A histidine in a loop, just past the end of an isoleucine-rich strand, marks this site on the target, the ATP-binding protein of an Anaerococcus ABC transporter (possibly one domain of it). All structures and binding outcomes here are computed, not measured.

Target: MDIYEKISIVAQKPMIFRDSILANIVLFEDESEIDFEKLNDAIKRSGLSSLIDNLKEGYNTIIKDAGSNLSGGEMQRIEIARALYKDCQIILIDEATSALDLKMARDIEEIFASLDKTLISISHRRDIDYSKYYGKIIEIKDKKTEEISVNKM

Starting minibinder: SSYTYDPKNGILIVDVTADNGEDVFVMLKDDPDQGLDFTVSIVDNPKKVVITFHFKNDDGEDIIVIVIDLDDGKATITIIDDPDDFDIDDYLN

A model of the two together, with the target as the first chain:
Amino acid sequence: MDIYEKISIVAQKPMIFRDSILANIVLFEDESEIDFEKLNDAIKRSGLSSLIDNLKEGYNTIIKDAGSNLSGGEMQRIEIARALYKDCQIILIDEATSALDLKMARDIEEIFASLDKTLISISHRRDIDYSKYYGKIIEIKDKKTEEISVNKM
Amino acid sequence: SSYTYDPKNGILIVDVTADNGEDVFVMLKDDPDQGLDFTVSIVDNPKKVVITFHFKNDDGEDIIVIVIDLDDGKATITIIDDPDDFDIDDYLN
């Protein structure tokens, strides 16, 4: 089995193509091979339902170059839907919220926390309490914060 | 280098000495029954932290290696689907 059949990646900079929202989620599958039950689940669980319901052409809406007609959070949710449609055992999340404001970043983390997948996430963000969302946290810190027990002169 | 482990909250703090390094979080949400094993190695020259996740499944073992460069905080991710191709010493230098 190809390793990319086992692991989905959600990256900081979503790779969004000039094509429909549908095509960006299913990544150019033949239309006859699209699993629409899986697609609709991916749209719901990625938090895209509101966006798609408000679009005249729904998920057939064409995305402009580099997602110029979408917010950063909307583009990130499309990449989450792509990962969910792929339906891998593991989702690897590489700085997925670093370019988002705090409210949007929390919304995305709540989406990740709601998934029934194994997640490995890497982040530099300090303004989110990750213990709300993750069972194990490896915090790599400058030594100055851990060694405060020594007397100061 | 040292570790602090909080087993009640599942938090492992890895103490490093870095020039202007940013704090980095590597976080795991896991099915309690599947459990991932991981290791953390601290390398002084060049300064980096190497985190290795071992992920066992029905057809073998997959390995995810996360290397965090302590000079700029950049993470590099390598995915290895054959444990015979994995050599930790490639990452410790």

Each mutant is built on the best design so far, called the reference. Replaced positions are the binder's, and the residues they touch are the target's.

Mutant 1 changes F to N at position 25 and V to F at position 49. F25 lies against R126, Y130 and E139, and V49 against I140. Once these replacements are introduced, predicted binding becomes weaker. N25 keeps only the backbone hydrogen bond to S123, F49 adds T145, and the pose shifts. Losing the ring at 25 is a plausible cost, though extra bulk at 49 may contribute.

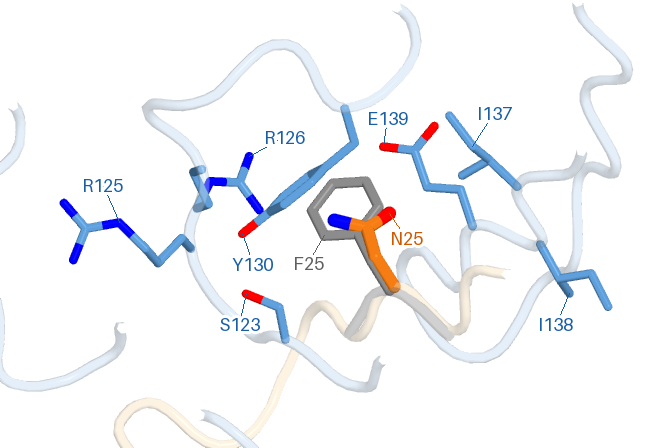
F to N at position 25, old side chain gray and new orange, with target residues including R126, Y130 and E139 in blue. Only one of the repeated predictions is pictured each time, with dashes for its possible hydrogen bonds; a bond that most other predictions lack is treated as absent in the text.

Mutant 2 changes M to T at position 27 and K to F at position 29. M27 touches S121, Y130, Y134 and I137; K29 touches A113, L119 and Y134 and hydrogen-bonds to the L115 backbone. Predicted effect: strongly unfavorable for binding. No reliable pose emerges, suggesting that at least one of these residues anchors the binder's third strand.

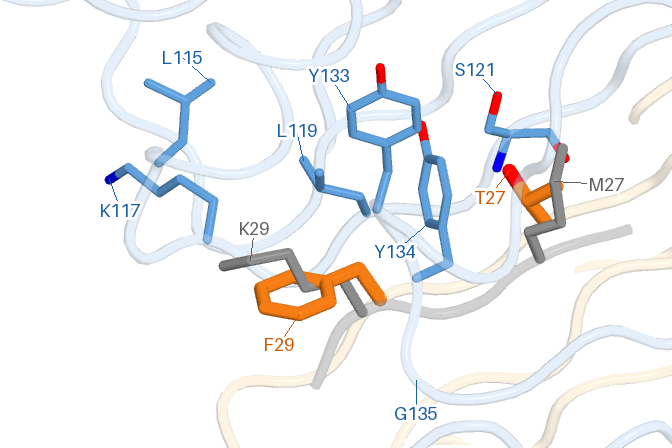
M to T at position 27 and K to F at position 29, with target L119, S121 and Y134.

Mutant 3 changes G to V at position 10 and V to Q at position 16. G10 pairs with the I137 backbone, while V16 touches I140 and pairs with K141 and K143. Taken together, the replacements are expected to bind the target far less tightly than the reference. The complex cannot be placed with confidence, so contacts offer no explanation.

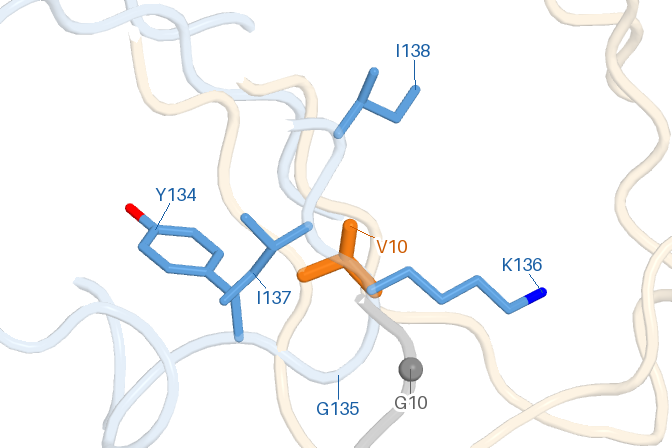
G to V at position 10, laid onto the earlier pose, with target K136, I137 and I138.

Mutant 4 changes K to E at position 29 and D to S at position 62. K29 reaches the L115 backbone; D62 touches I3 and forms a salt bridge with K6. Judged against the reference, the modelled hold is neither firmer nor looser. E29 keeps L119 and Y134 and bonds to the G135 backbone, while S62 only grazes K6. The pose shifts, and new contacts from the binder's N-terminus may offset the losses.

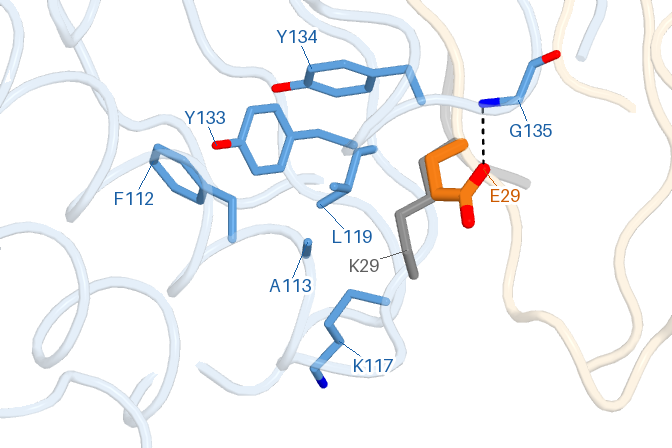
K to E at position 29, with target L119, Y134 and G135.

Mutant 5 changes D to G at position 31 and D to L at position 62. D31 hardly reaches T118, and D62 meets I3 and K6. With both introduced, the design becomes a much tighter predicted binder and the new reference. The G31 backbone bonds to T118, and L62 rests against K6. The pose shifts: binder residues 10 to 12 leave I137, while binder S1 and Y3 bond to D94. Mutant 4 moves similarly without benefit, so glycine's flexibility or leucine's nonpolar surface probably matters beyond the shift.

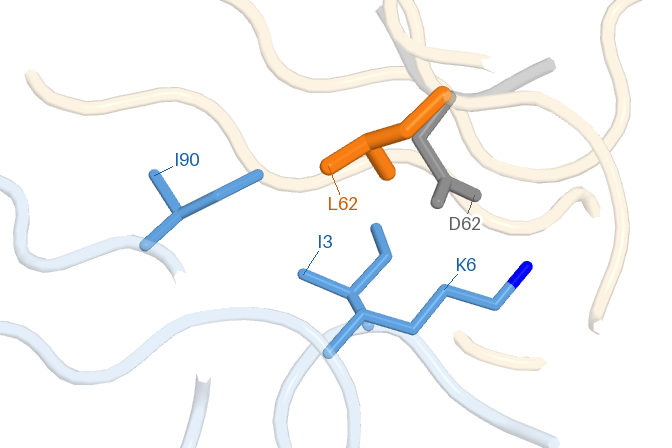
D to L at position 62, with target I3, K6 and I90.

Mutant 6 changes D to Y at position 23 and I to L at position 79. D23 forms a salt bridge with R126, touches K141 and bonds to the D142 backbone; I79 touches I3. Predicted effect: unfavorable for binding. Y23 bonds to E139, and L79 adds Y4 and I7. The salt bridge disappears, however, and a shifted pose breaks the N-terminal bonds to D94, which may outweigh the gains.

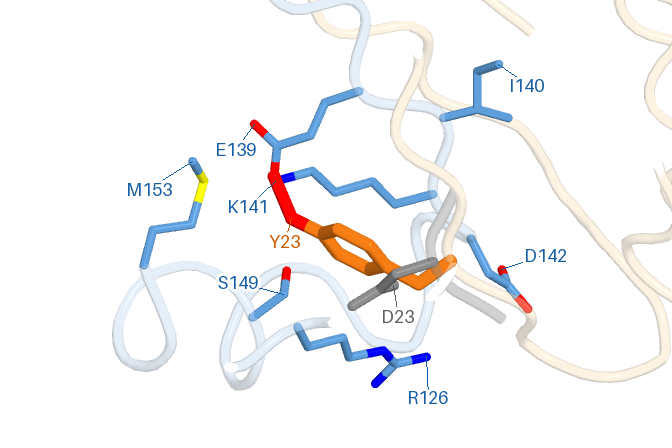
D to Y at position 23, with target R126, E139 and K141.

Mutant 7 changes F to Y at position 25 and K to R at position 47. F25 sits among R126, Y130 and E139, and K47 forms a salt bridge with E146. Taken as a whole, this mutant is predicted to bind about as tightly as the reference. Y25 retains the ring's contacts and adds R125, while R47 loses E146. Either aromatic ring seems to fit, although opposing effects could be cancelling.

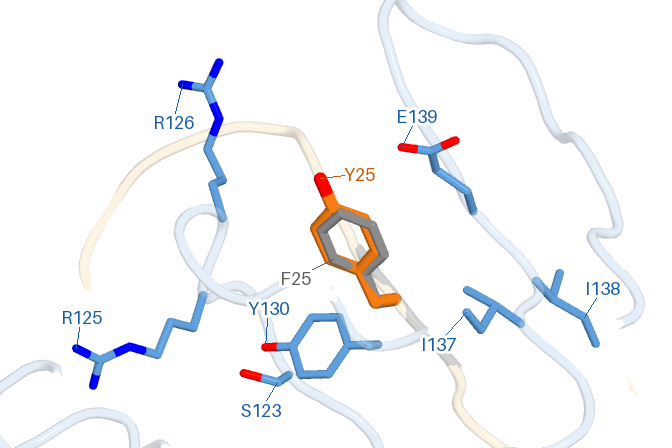
F to Y at position 25, with target R125, R126 and Y130.

Mutant 8 changes Y to T at position 5 and I to R at position 42. Binder Y5 covers target I3 and Y4, and I42 touches I148. Judged against the reference, the computed hold is looser. T5 keeps only Y4, R42 gains a salt bridge to E146, and binder Y3 loses its bond to D94. The new charge pair may not repay thinner coverage of the target's N-terminal helix.

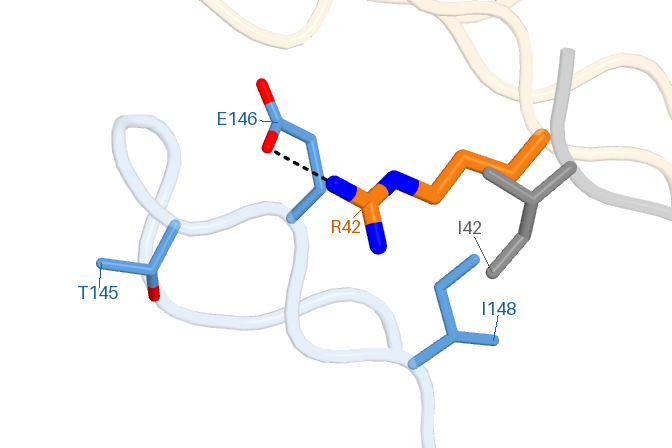
I to R at position 42, with target E146 and I148.

Mutant 9 changes F to E at position 38 and D to Q at position 72. F38 leans on K136 and I138, while D72 just brushes K143. Once the pair is introduced, predicted binding becomes tighter, and this mutant is carried forward as the reference. E38 only skims T118, and Q72 has no steady partner. Their contacts do not explain the gain, which may be indirect: binder G21 now bonds to H124, V24 reaches I140, and F25 reaches I137.

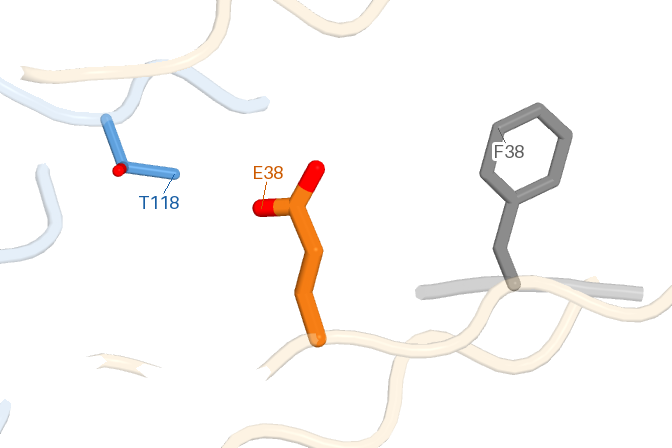
F to E at position 38, the old binder laid onto the new pose, with target T118.

Mutant 10 changes N to H at position 20 and F to K at position 55. The N20 backbone bonds to H124, and F55 nestles against I90, T118 and I120. Predicted effect: strongly unfavorable for binding. H20 loses steady contact, and K55 offers only a hydrogen bond to T118. A charged tip is probably a poor substitute for a ring on these isoleucines, and the loop's lost bonds to H124 may add to the cost.

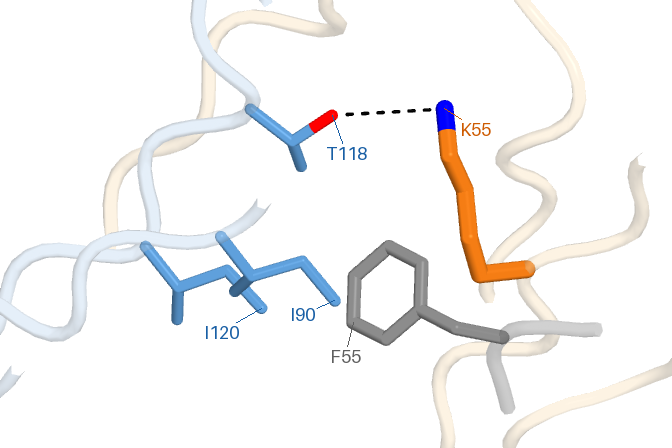
F to K at position 55, with target I90, T118 and I120.

Mutant 11 changes E to K at position 22 and F to L at position 25. E22 scarcely meets I140, whereas F25 contacts R126, Y130, I137 and E139. Taken together, the replacements give weaker expected binding than the reference. K22 remains peripheral, and L25 loses R126 and I137. Leucine appears too small to span the surface that a ring covers.

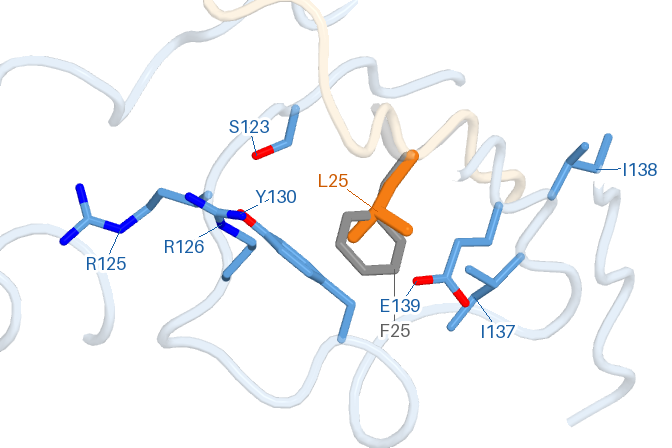
F to L at position 25, with target R126, Y130, I137 and E139.

Mutant 12 changes F to Y at position 55 and D to T at position 81. F55 touches I90, T118 and I120, and D81 touches I3. Against the reference, the modelled hold is far looser. Y55 keeps I90 but trades T118 and I120 for Q89, T81 adds K6, and some of the binder's N-terminal contacts disappear. The hydroxyl may push the ring out of its nonpolar seat, though that replacement is not tested separately.

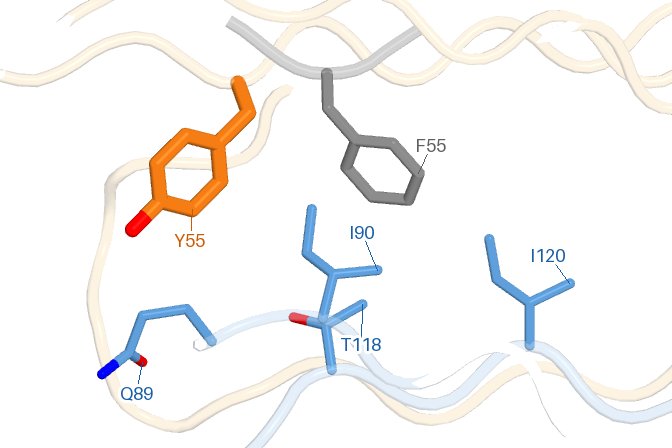
F to Y at position 55, with target Q89, I90 and I120.

Mutant 13 changes F to L at position 25 and K to R at position 29. F25 spans R126, Y130, I137 and E139; K29 lies along A113, L119 and Y134. With these introduced, the design becomes a much weaker predicted binder. L25 again loses R126 and I137, while R29 bonds to the backbones of A113, L115 and K117. The drop exceeds that of mutant 11, hinting that the bulkier arginine fits less well despite its hydrogen bonds.

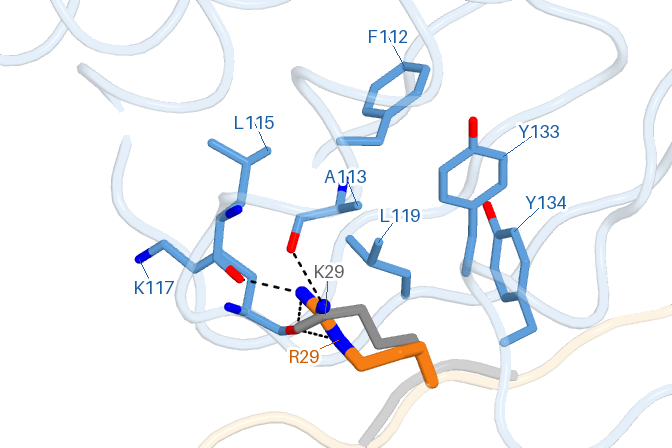
K to R at position 29, with target A113, L115 and K117.

Mutant 14 changes V to R at position 26 and L to K at position 28. V26 touches I122 and pairs with the I138 backbone; L28 pairs with G135 and K136. Predicted effect: strongly unfavorable for binding. R26 takes over the partners of M27, and K28 those of K29. The strand has apparently slipped by one residue, perhaps to keep the new charges off its nonpolar face.

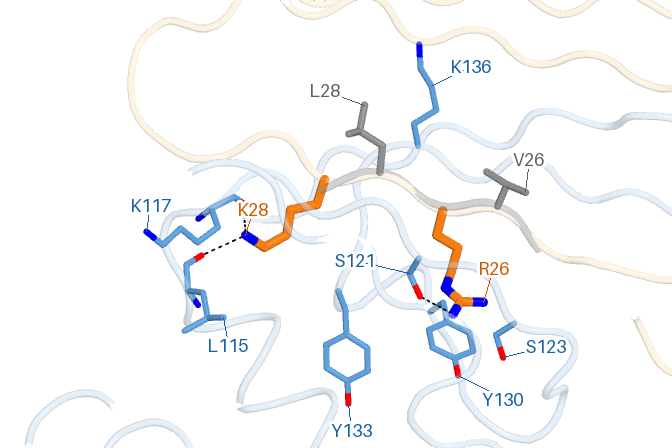
V to R at position 26 and L to K at position 28, with target L115, S121 and Y130.

Mutant 15 changes D to E at position 23 and V to Y at position 49. D23 meets K141 and the D142 backbone, and V49 touches I140. Taken as a whole, the mutant is expected to bind far less tightly than the reference. E23 forms a salt bridge with R126 but approaches the like-charged E139. Y49 adds I148, while binder V24 loses side-chain contact with I122 and I140. As in mutant 1, a ring at 49 may crowd the region around I140.

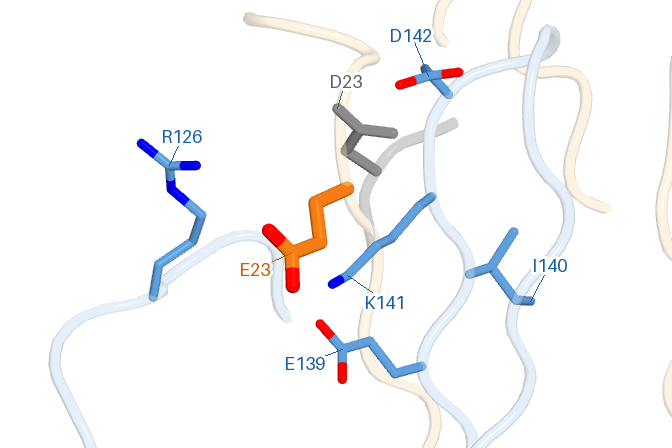
D to E at position 23, with target R126, E139 and D142.

Mutant 16 changes L to I at position 12 and D to E at position 23. L12 rests on I3 and Y4, and D23 bonds to the D142 backbone. Judged against the reference, the predicted hold is looser. I12 has no stable contact, and E23 again leaves D142 and sits near E139. Both the altered branching at 12 and the longer acid at 23 could contribute.

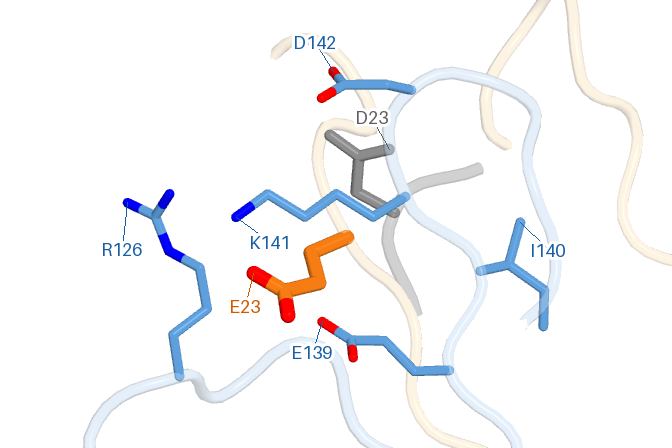
D to E at position 23, with target E139, K141 and D142.

The best predicted design overall is mutant 9, far ahead of the start. It carries D to G at position 31, F to E at position 38, D to L at position 62 and D to Q at position 72.

Final sequence: SSYTYDPKNGILIVDVTADNGEDVFVMLKDGPDQGLDETVSIVDNPKKVVITFHFKNDDGELIIVIVIDLDQGKATITIIDDPDDFDIDDYLN

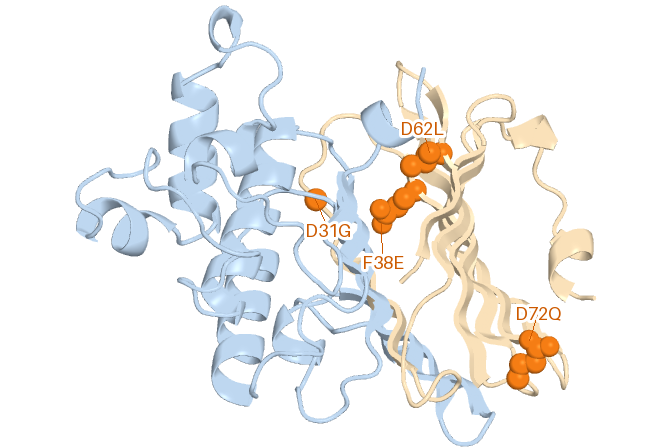
The final complex, target pale blue and binder pale orange, with side chains that differ from the start as orange spheres.

The predictions favor a binder whose strand at positions 24 to 29 pairs with target backbone on both sides, along L119 to S123 and G135 to I140. They favor an aromatic ring at 25, nonpolar residues at 26 and 28, methionine at 27 and lysine at 29, although glutamate there is tolerated in one pairing. Around that strand, they prefer phenylalanine at 55 against I90 and I120, a compact valine at 49, aspartate at 23, loop backbone bonded to H124, and Y5 and L12 on the target's N-terminal helix. G31 with L62, and E38 with Q72, are favored as pairs.

Because every mutant carries two replacements, single-position preferences remain inferences. With that limit, the predictions argue against removing the ring at 25, placing positive charges at 26 and 28, enlarging 29 or 49, and adding polarity at 55.